# Shaping a nanobody against a glutaredoxin domain

The target is a glutaredoxin domain-containing protein from Gammaproteobacteria, and the binder is a nanobody (VHH).

Target sequence: MPLKALALLLFSLVIADYFHLLEPRLTPNNKSVILYSTSWCRYCEQARDFFTRQNIHFIEKDIERDPIARQEYEQYHGQGVPLIVINDTLMQGFQARRFQQLYEK

Starting nanobody: EVQLLESGGGLVQPGGSLRLSCAASGRTSSIVVMAWFRQAPGKERELVSEITRGGITNYADSVKGRFTISRDNSKNTLYLQMNSLKPEDTAVYYCNAHAELDWYLRIYWGQGTLVTVSS

Here is the predicted structure of the unmutated complex.
Amino acid sequence: MPLKALALLLFSLVIADYFHLLEPRLTPNNKSVILYSTSWCRYCEQARDFFTRQNIHFIEKDIERDPIARQEYEQYHGQGVPLIVINDTLMQGFQARRFQQLYEK
Amino acid sequence: EVQLLESGGGLVQPGGSLRLSCAASGRTSSIVVMAWFRQAPGKERELVSEITRGGITNYADSVKGRFTISRDNSKNTLYLQMNSLKPEDTAVYYCNAHAELDWYLRIYWGQGTLVTVSS
Repeated sequence: MPLKALALLLFSLVIADYFHLLEPRLTPNNKSVILYSTSWCRYCEQARDFFTRQNIHFIEKDIERDPIARQEYEQYHGQGVPLIVINDTLMQGFQARRFQQLYEK
Repeated sequence: EVQLLESGGGLVQPGGSLRLSCAASGRTSSIVVMAWFRQAPGKERELVSEITRGGITNYADSVKGRFTISRDNSKNTLYLQMNSLKPEDTAVYYCNAHAELDWYLRIYWGQGTLVTVSS
């Protein structure tokens, strides 16, 4: 394989990773997903984008604008945003691998 | 941990000015956004203005041109200069901070400072 072809192959793999083309597809299920968020939250954006790409239905609740959402968040002893609730399991923050483990469990 | 302490609220006549301060203490190096929110009696809390660590600002339409948010990083203090005050600006003003951790933002609130604009 010539050096130019190897470089193009490696670049293509970087592009595929950037566009999430190698992201595993999660198994569909009926679990409830609630996303507690604020208006300024880059990790909430990452969670939302992931749920959308995976066709995961979720309910988003803004804890700074919605007093009921804030009360729920405090009852869960939230430490920050996002706080993700999968049925009765709490996930503080968003990491795609950790979400997959909890969602497919 | 981060603590936020507001000051500078009070009673002022319409057309007057006030400057609010919010002193941040504790682990302030992780703060990425600071903001002022306000809550008028019987209303939901609303964003007034925000400023990123890099100095990018945003304002609610109702305060644009009258309010100025600023941040003194050497003193870890957030300011809100409020000019041309109107009775509808009457509210408790809250300082807010988002501190970045590895995979989430921790949220801190001050206790609030009351601003009353009345003749």

The site on the target takes in Trp40, Arg42 and Tyr43, a largely polar patch around Glu64, and the loop segments Gln79 to Pro82 and Gly93 to Gln95. The nanobody reaches it mainly through CDR3. Numbering runs sequentially along each chain, with no antibody scheme. All structures and changes in binding described here are computed, and none has been checked by experiment.

## CDR3 between the target's Tyr43 and Val81

The first mutant, L105A in CDR3, is expected to enhance affinity and becomes the best design so far. Leu105 lies against the target's Trp40, Cys41 and Tyr43 while its backbone hydrogen bonds to that of Val81. Alanine gives up the side-chain contacts and keeps the bond. Leucine may be an awkward fit where the main chains come so close, though the contacts alone do not explain the gain.

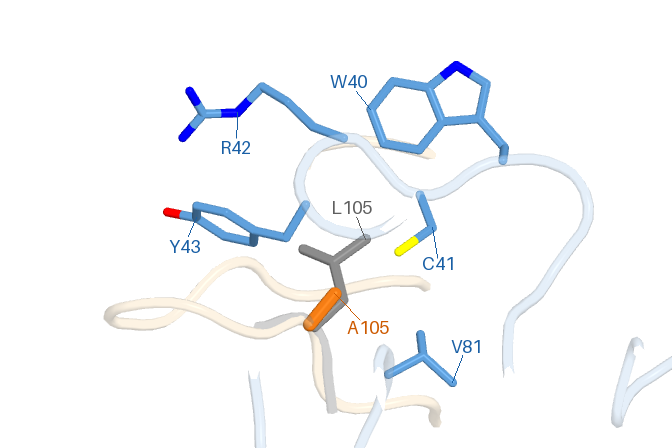
L105A is shown with the old side chain in gray, the new one in orange, and target residues including Trp40, Tyr43 and Val81 in blue. Dashes in these pictures mark polar contacts in a single prediction; the text goes by what most predictions agree on, which may be fewer bonds.

Adding Y104A and R106H gives a mutant that scores below the best design so far. Tyr104 rests on the target's Gln79, Gly80 and Gln92, whereas alanine only grazes the surface. His106 contacts the target's Gly80 but lacks the arginine's hydrogen bond to the Gln79 backbone. Losing either the ring or that bond could be responsible.

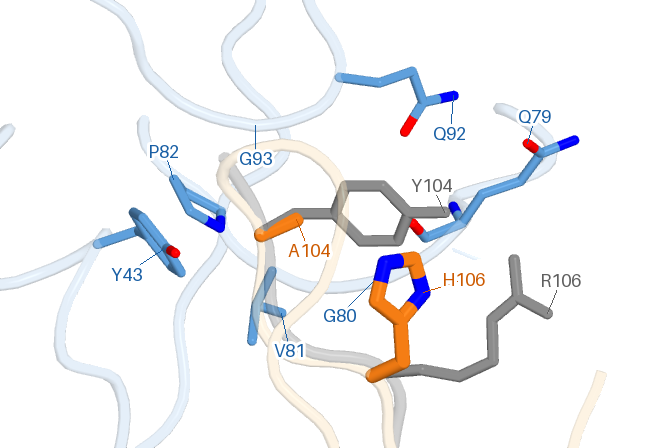
Y104A and R106H are shown near the target's Gln79, Gly80, Gln92 and Gly93.

L101G leaves predicted affinity about where it was, so leucine stays. Either residue hydrogen bonds to the target's Tyr43 through its backbone, which suggests that the leucine side chain contributes little.

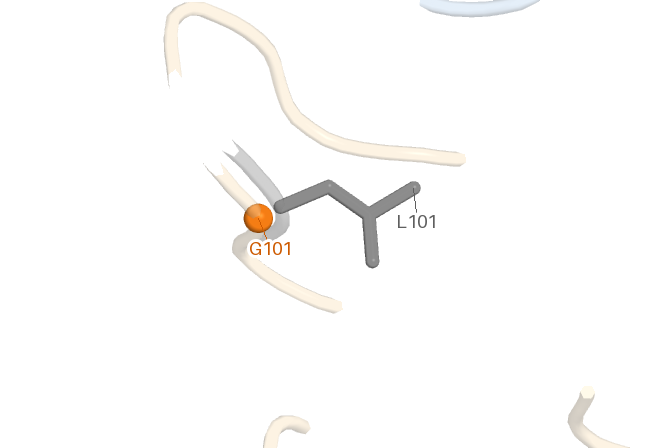
L101G is shown with no target residue near enough to draw.

## CDR1 and the flanks of CDR3

The calculation disfavors V33I in CDR1. Valine and isoleucine both sit against the target's Trp40, and the extra carbon gains no new partner. Crowding is possible, but the contacts show no clear cause.

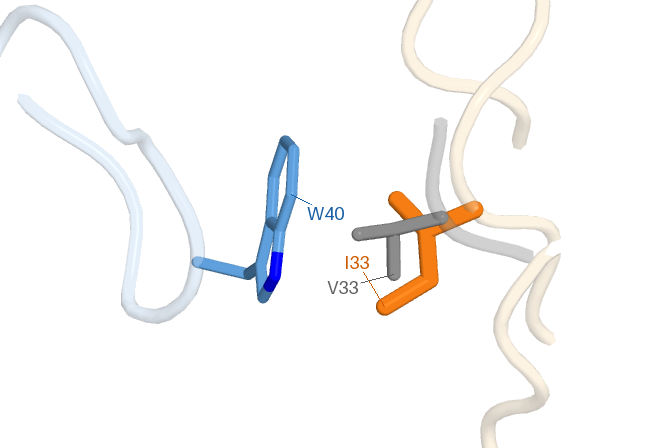
V33I is shown beside the target's Trp40.

Together, E100M and I107L are expected to reduce affinity sharply. Methionine still lies against the target's Tyr43 but cannot replace the salt bridge from Glu100 to the target's Arg42. Leu107 stays on the target's Val81 and adds a main-chain bond to Gln79, while the binder's Asn96 and Arg106 lose hydrogen bonds. The missing charge pair is a plausible cause, although neither edit is tested alone.

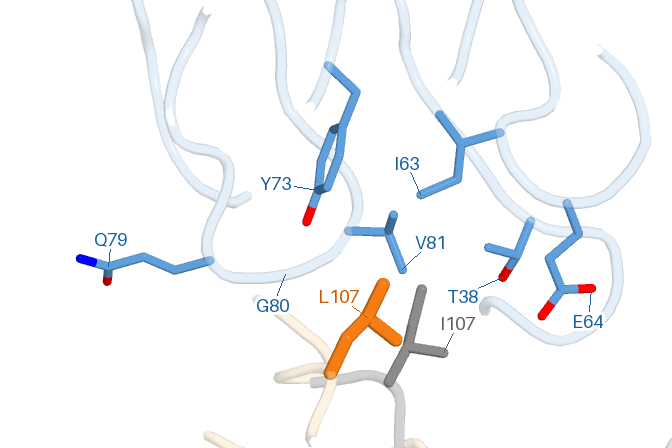
I107L is shown among target residues including Tyr73, Gln79, Gly80 and Val81.

## The CDR3 tip beside the target's Tyr43

For L101P, the predicted effect is strongly negative. Leu101 makes a backbone hydrogen bond to the target's Tyr43, and with proline the nanobody cannot be placed reliably at all. Since glycine is tolerated here, the likely trouble is proline's restricted backbone or its missing amide hydrogen.

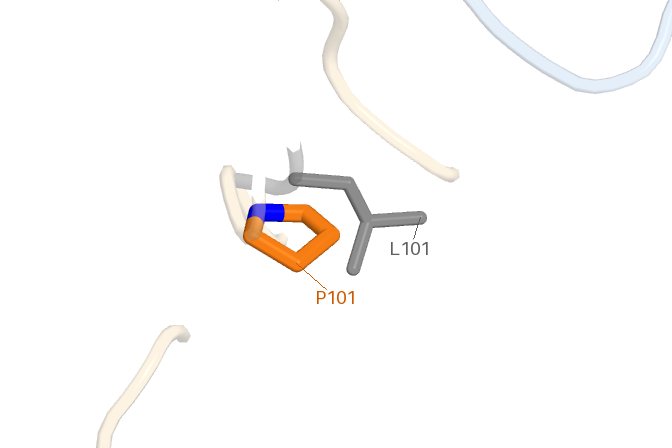
L101P appears alone, with no target residue within drawing range.

One position along, D102P is expected to help, and it joins L105A in the best design so far. Asp102 has no consistent partner on the target, and proline only brushes the target's Tyr43, but the backbone of the binder's Trp103 gains a hydrogen bond to that tyrosine. Removing a carboxylate with no partner across the interface may let the loop settle more comfortably.

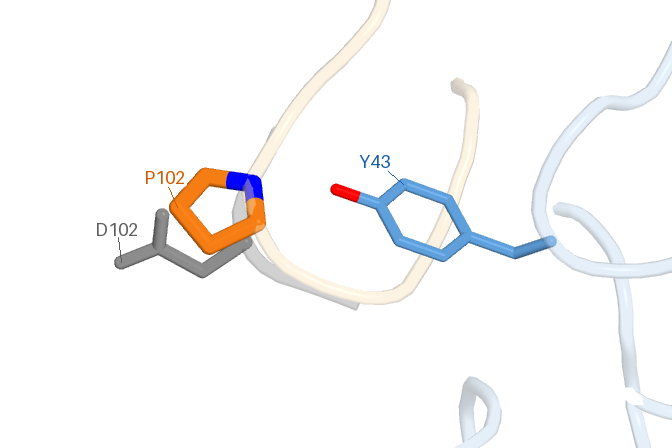
D102P is shown next to the target's Tyr43.

Combining L101G with W103F is expected to hurt, and the pair is dropped. Phe103 keeps the tryptophan's main-chain bond to the target's Phe94 and its contact with Gln95. Backbone bonding to the target's Tyr43 moves from position 103 to Gly101 and Pro102, and the binder's Tyr104 trades the target's Gln79 for Gly93. The loop seems to reseat itself, with neither edit clearly to blame.

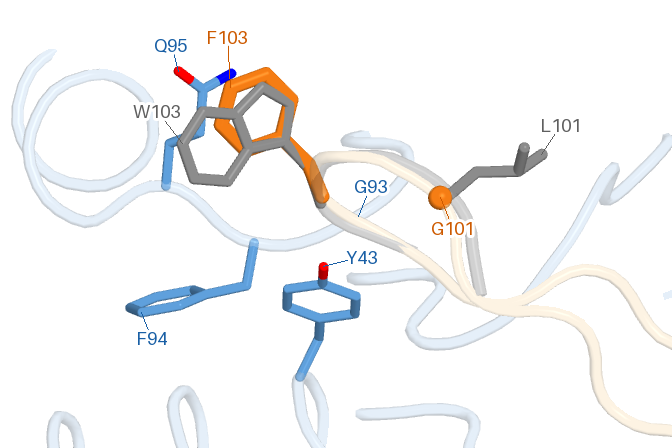
W103F and L101G are shown with the target's Tyr43, Gly93, Phe94 and Gln95.

## CDR3 from the target's Trp40 to Gln95

The mutant carrying H98A and L101G scores above the best design so far, and both edits are carried forward. At the base of CDR3, His98 hydrogen bonds to the target's Thr38 and the backbone of Trp40, while alanine makes a nonpolar contact with Trp40 instead. The backbones of Gly101 and Pro102 bond to the target's Tyr43, and framework Arg45 exchanges a like-charge approach to the target's Arg70 for a backbone hydrogen bond.

There are apparent costs: the binder's Thr52 leaves Trp40, its Asn96 loses a bond to the target's Glu64, and its Glu50 comes near that same acid. L101G was neutral earlier, which hints that a small residue at 98 improves the fit, but H98A is never isolated.

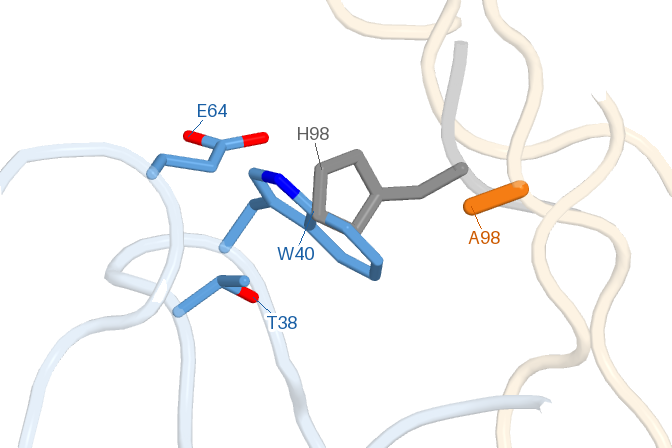
H98A is shown with the target's Thr38, Trp40 and Glu64.

Y104F with A105G is heavily disfavored by the calculation. Beforehand, Tyr104 covers the target's Gly80 and Gly93, and Ala105 touches the target's Trp40 while bonding to the Val81 backbone. The mutant yields no dependable model of the complex, so the loss of the hydroxyl cannot be separated from glycine's missing methyl and added flexibility.

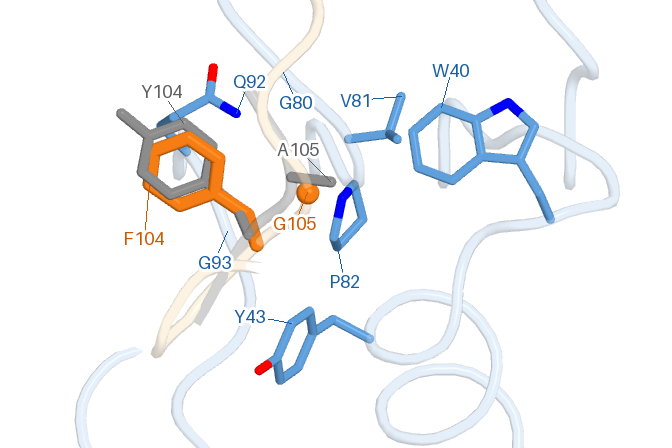
Y104F and A105G are shown near the target's Trp40, Gly80, Val81 and Gly93.

On its own, W103F scores about level with the best design so far and is not kept. Phenylalanine loses the contact with the target's Gly93 but preserves the main-chain bond to Phe94 and the contact with Gln95. The smaller aromatic ring appears sufficient in this setting.

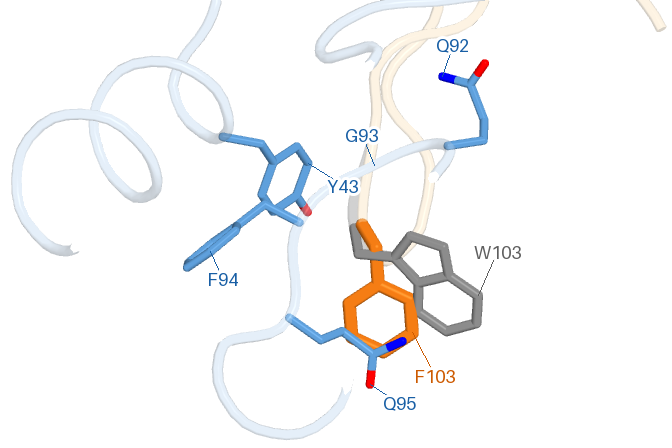
W103F is shown by the target's Tyr43 and its segment from Gln92 to Gln95.

## CDR1, CDR2 and CDR3 around the target's Trp40 and Arg65

N58T in CDR2 makes no appreciable predicted difference, and asparagine remains. Both small polar residues only skim the target's Arg65, as might be expected at the rim of an interface.

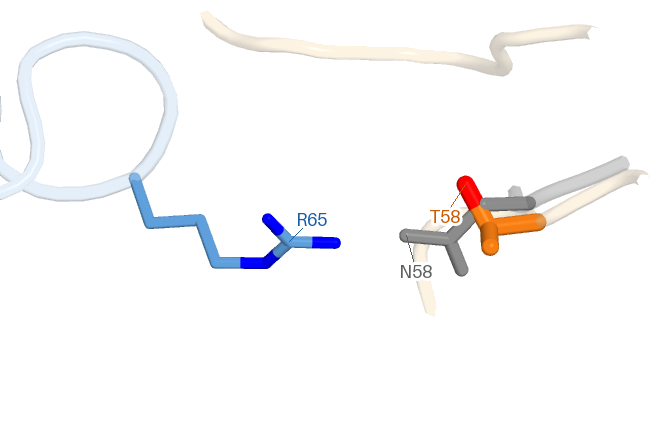
N58T is shown beside the target's Arg65.

A mutant combining V32N, A105V and I107P scores far below the best design so far. Asn32 loses the valine's hold on the target's Trp40. Val105 keeps the bond to the target's Val81 and also reaches Tyr43. Pro107, which has no amide hydrogen, loses the main-chain bond to the target's Gln79 and moves from Gly80 to Trp40. The whole nanobody shifts, with its Arg106 gaining contacts while its Val33, Glu44 and Arg45 lose theirs, so no single edit can be blamed.

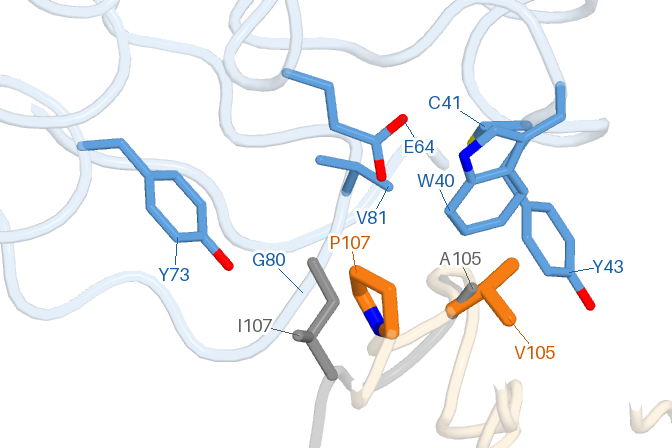
A105V and I107P are shown with target residues including Trp40, Tyr43, Gly80 and Val81.

E50I, G101H and R106V together are expected to reduce affinity greatly. Locally they look harmless: Ile50 in CDR2 removes a negative charge near the target's Glu64 and meets Trp40, His101 retains the backbone bond to the target's Tyr43, and Val106 is as peripheral as the arginine. The cost may lie elsewhere. The binder's Val32, Tyr104 and Ile107 lose their respective interactions with Trp40, Gly80 and Gln79, and its Arg45 again approaches the positive charge of the target's Arg70.

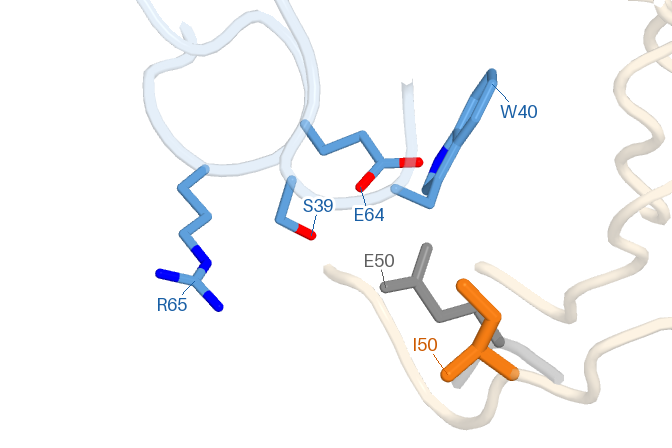
E50I is shown with the target's Ser39, Trp40, Glu64 and Arg65.

## The loops facing the target's Trp40 and Tyr43

The predicted effect of P102G is neutral, so proline stays. Glycine makes the same backbone bond to the target's Tyr43, although neighboring Gly101 loses its own. Because a flexible residue does about as well as a rigid one, the earlier gain here probably owes more to removing aspartate than to stiffening the loop.

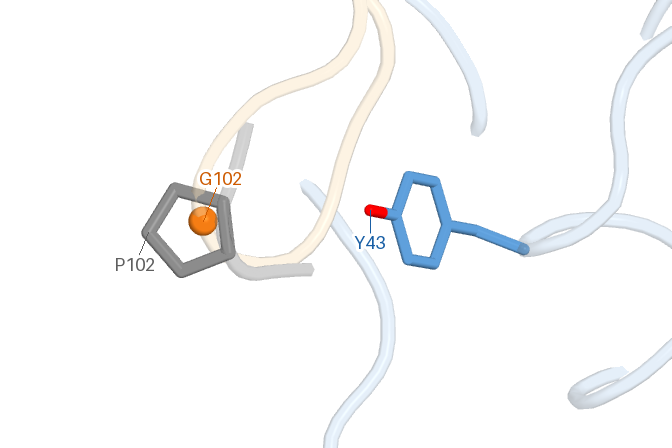
P102G is shown alongside the target's Tyr43.

The combination of V32I, G101Y and W103F is favored by the calculation and becomes the best design so far. Ile32 keeps a larger hydrophobic group against the target's Trp40. Tyr101 makes only glancing contact with the target's Tyr43, whose backbone partner is now Phe103 in place of residues 101 and 102. Phe103 still engages the target's Phe94 and Gln95, though it and Tyr104 let go of Gly93. W103F alone was neutral, so the gain presumably needs one or both of the other edits.

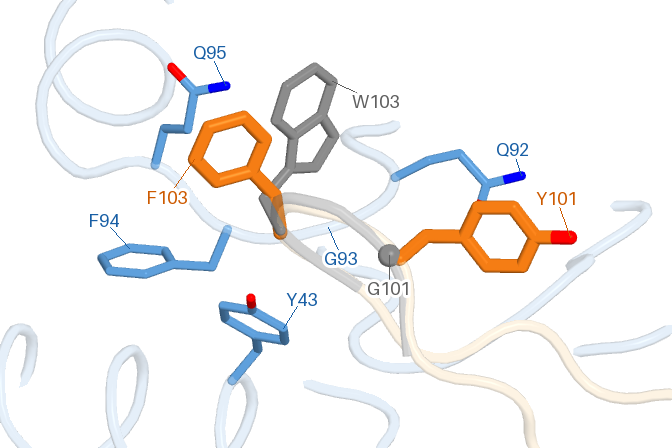
W103F and G101Y are shown near the target's Tyr43, Gly93, Phe94 and Gln95.

A105N is expected neither to help nor to hurt, and alanine is retained. Asparagine keeps the contact with the target's Trp40 and the main-chain bond to Val81. The binder's Glu100 and Tyr101 gain hydrogen bonds to the target's Tyr43 without a net predicted benefit. Position 105 evidently has room for somewhat more than a methyl group.

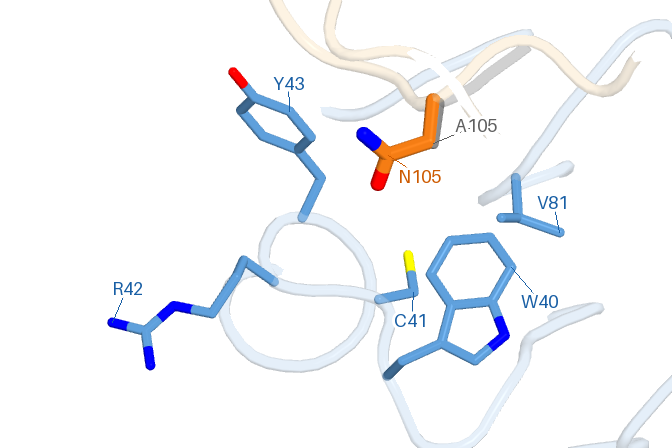
A105N is shown with the target's Trp40, Cys41, Arg42, Tyr43 and Val81.

## The interface as a whole

The best design overall carries V32I, H98A, L101Y, D102P, W103F and L105A. It scores far above the starting nanobody, and its interface is predicted with confidence.

Final nanobody: EVQLLESGGGLVQPGGSLRLSCAASGRTSSIIVMAWFRQAPGKERELVSEITRGGITNYADSVKGRFTISRDNSKNTLYLQMNSLKPEDTAVYYCNAAAEYPFYARIYWGQGTLVTVSS

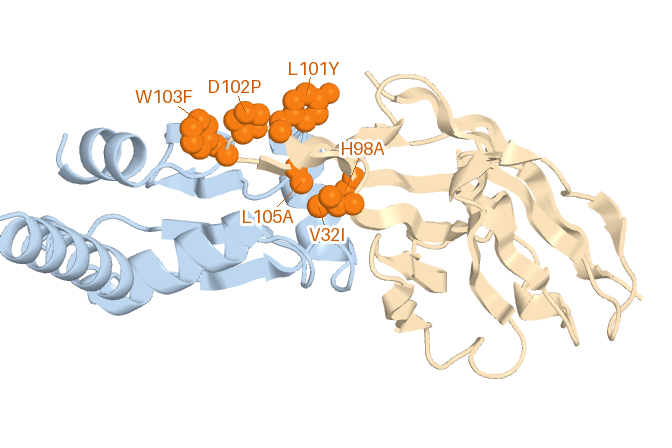
The final complex is shown with the target in pale blue, the binder in pale orange, and side chains that differ from the start as orange spheres.

The predictions favor a CDR3 that lays its main chain along the target, with binder positions 103, 105 and 107 bonding to the backbones of Phe94, Val81 and Gln79. The side chains that go with this are an aromatic ring at 103, alanine or asparagine in preference to leucine at 105, and proline or glycine in preference to aspartate at 102. Around the target's Trp40, the favored surface is nonpolar, built from Ile32, Val33, Ala98 and Ala105. The binder's Glu100, paired with the target's Arg42, and its Tyr104 and Ile107, lying over the target's Gly80, look worth keeping, though each was changed only alongside other edits.

The calculations argue against proline at 101 and isoleucine at 33, and against combinations that remove the salt bridge, strip the ring from 104, or draw CDR1 away from the target's Trp40.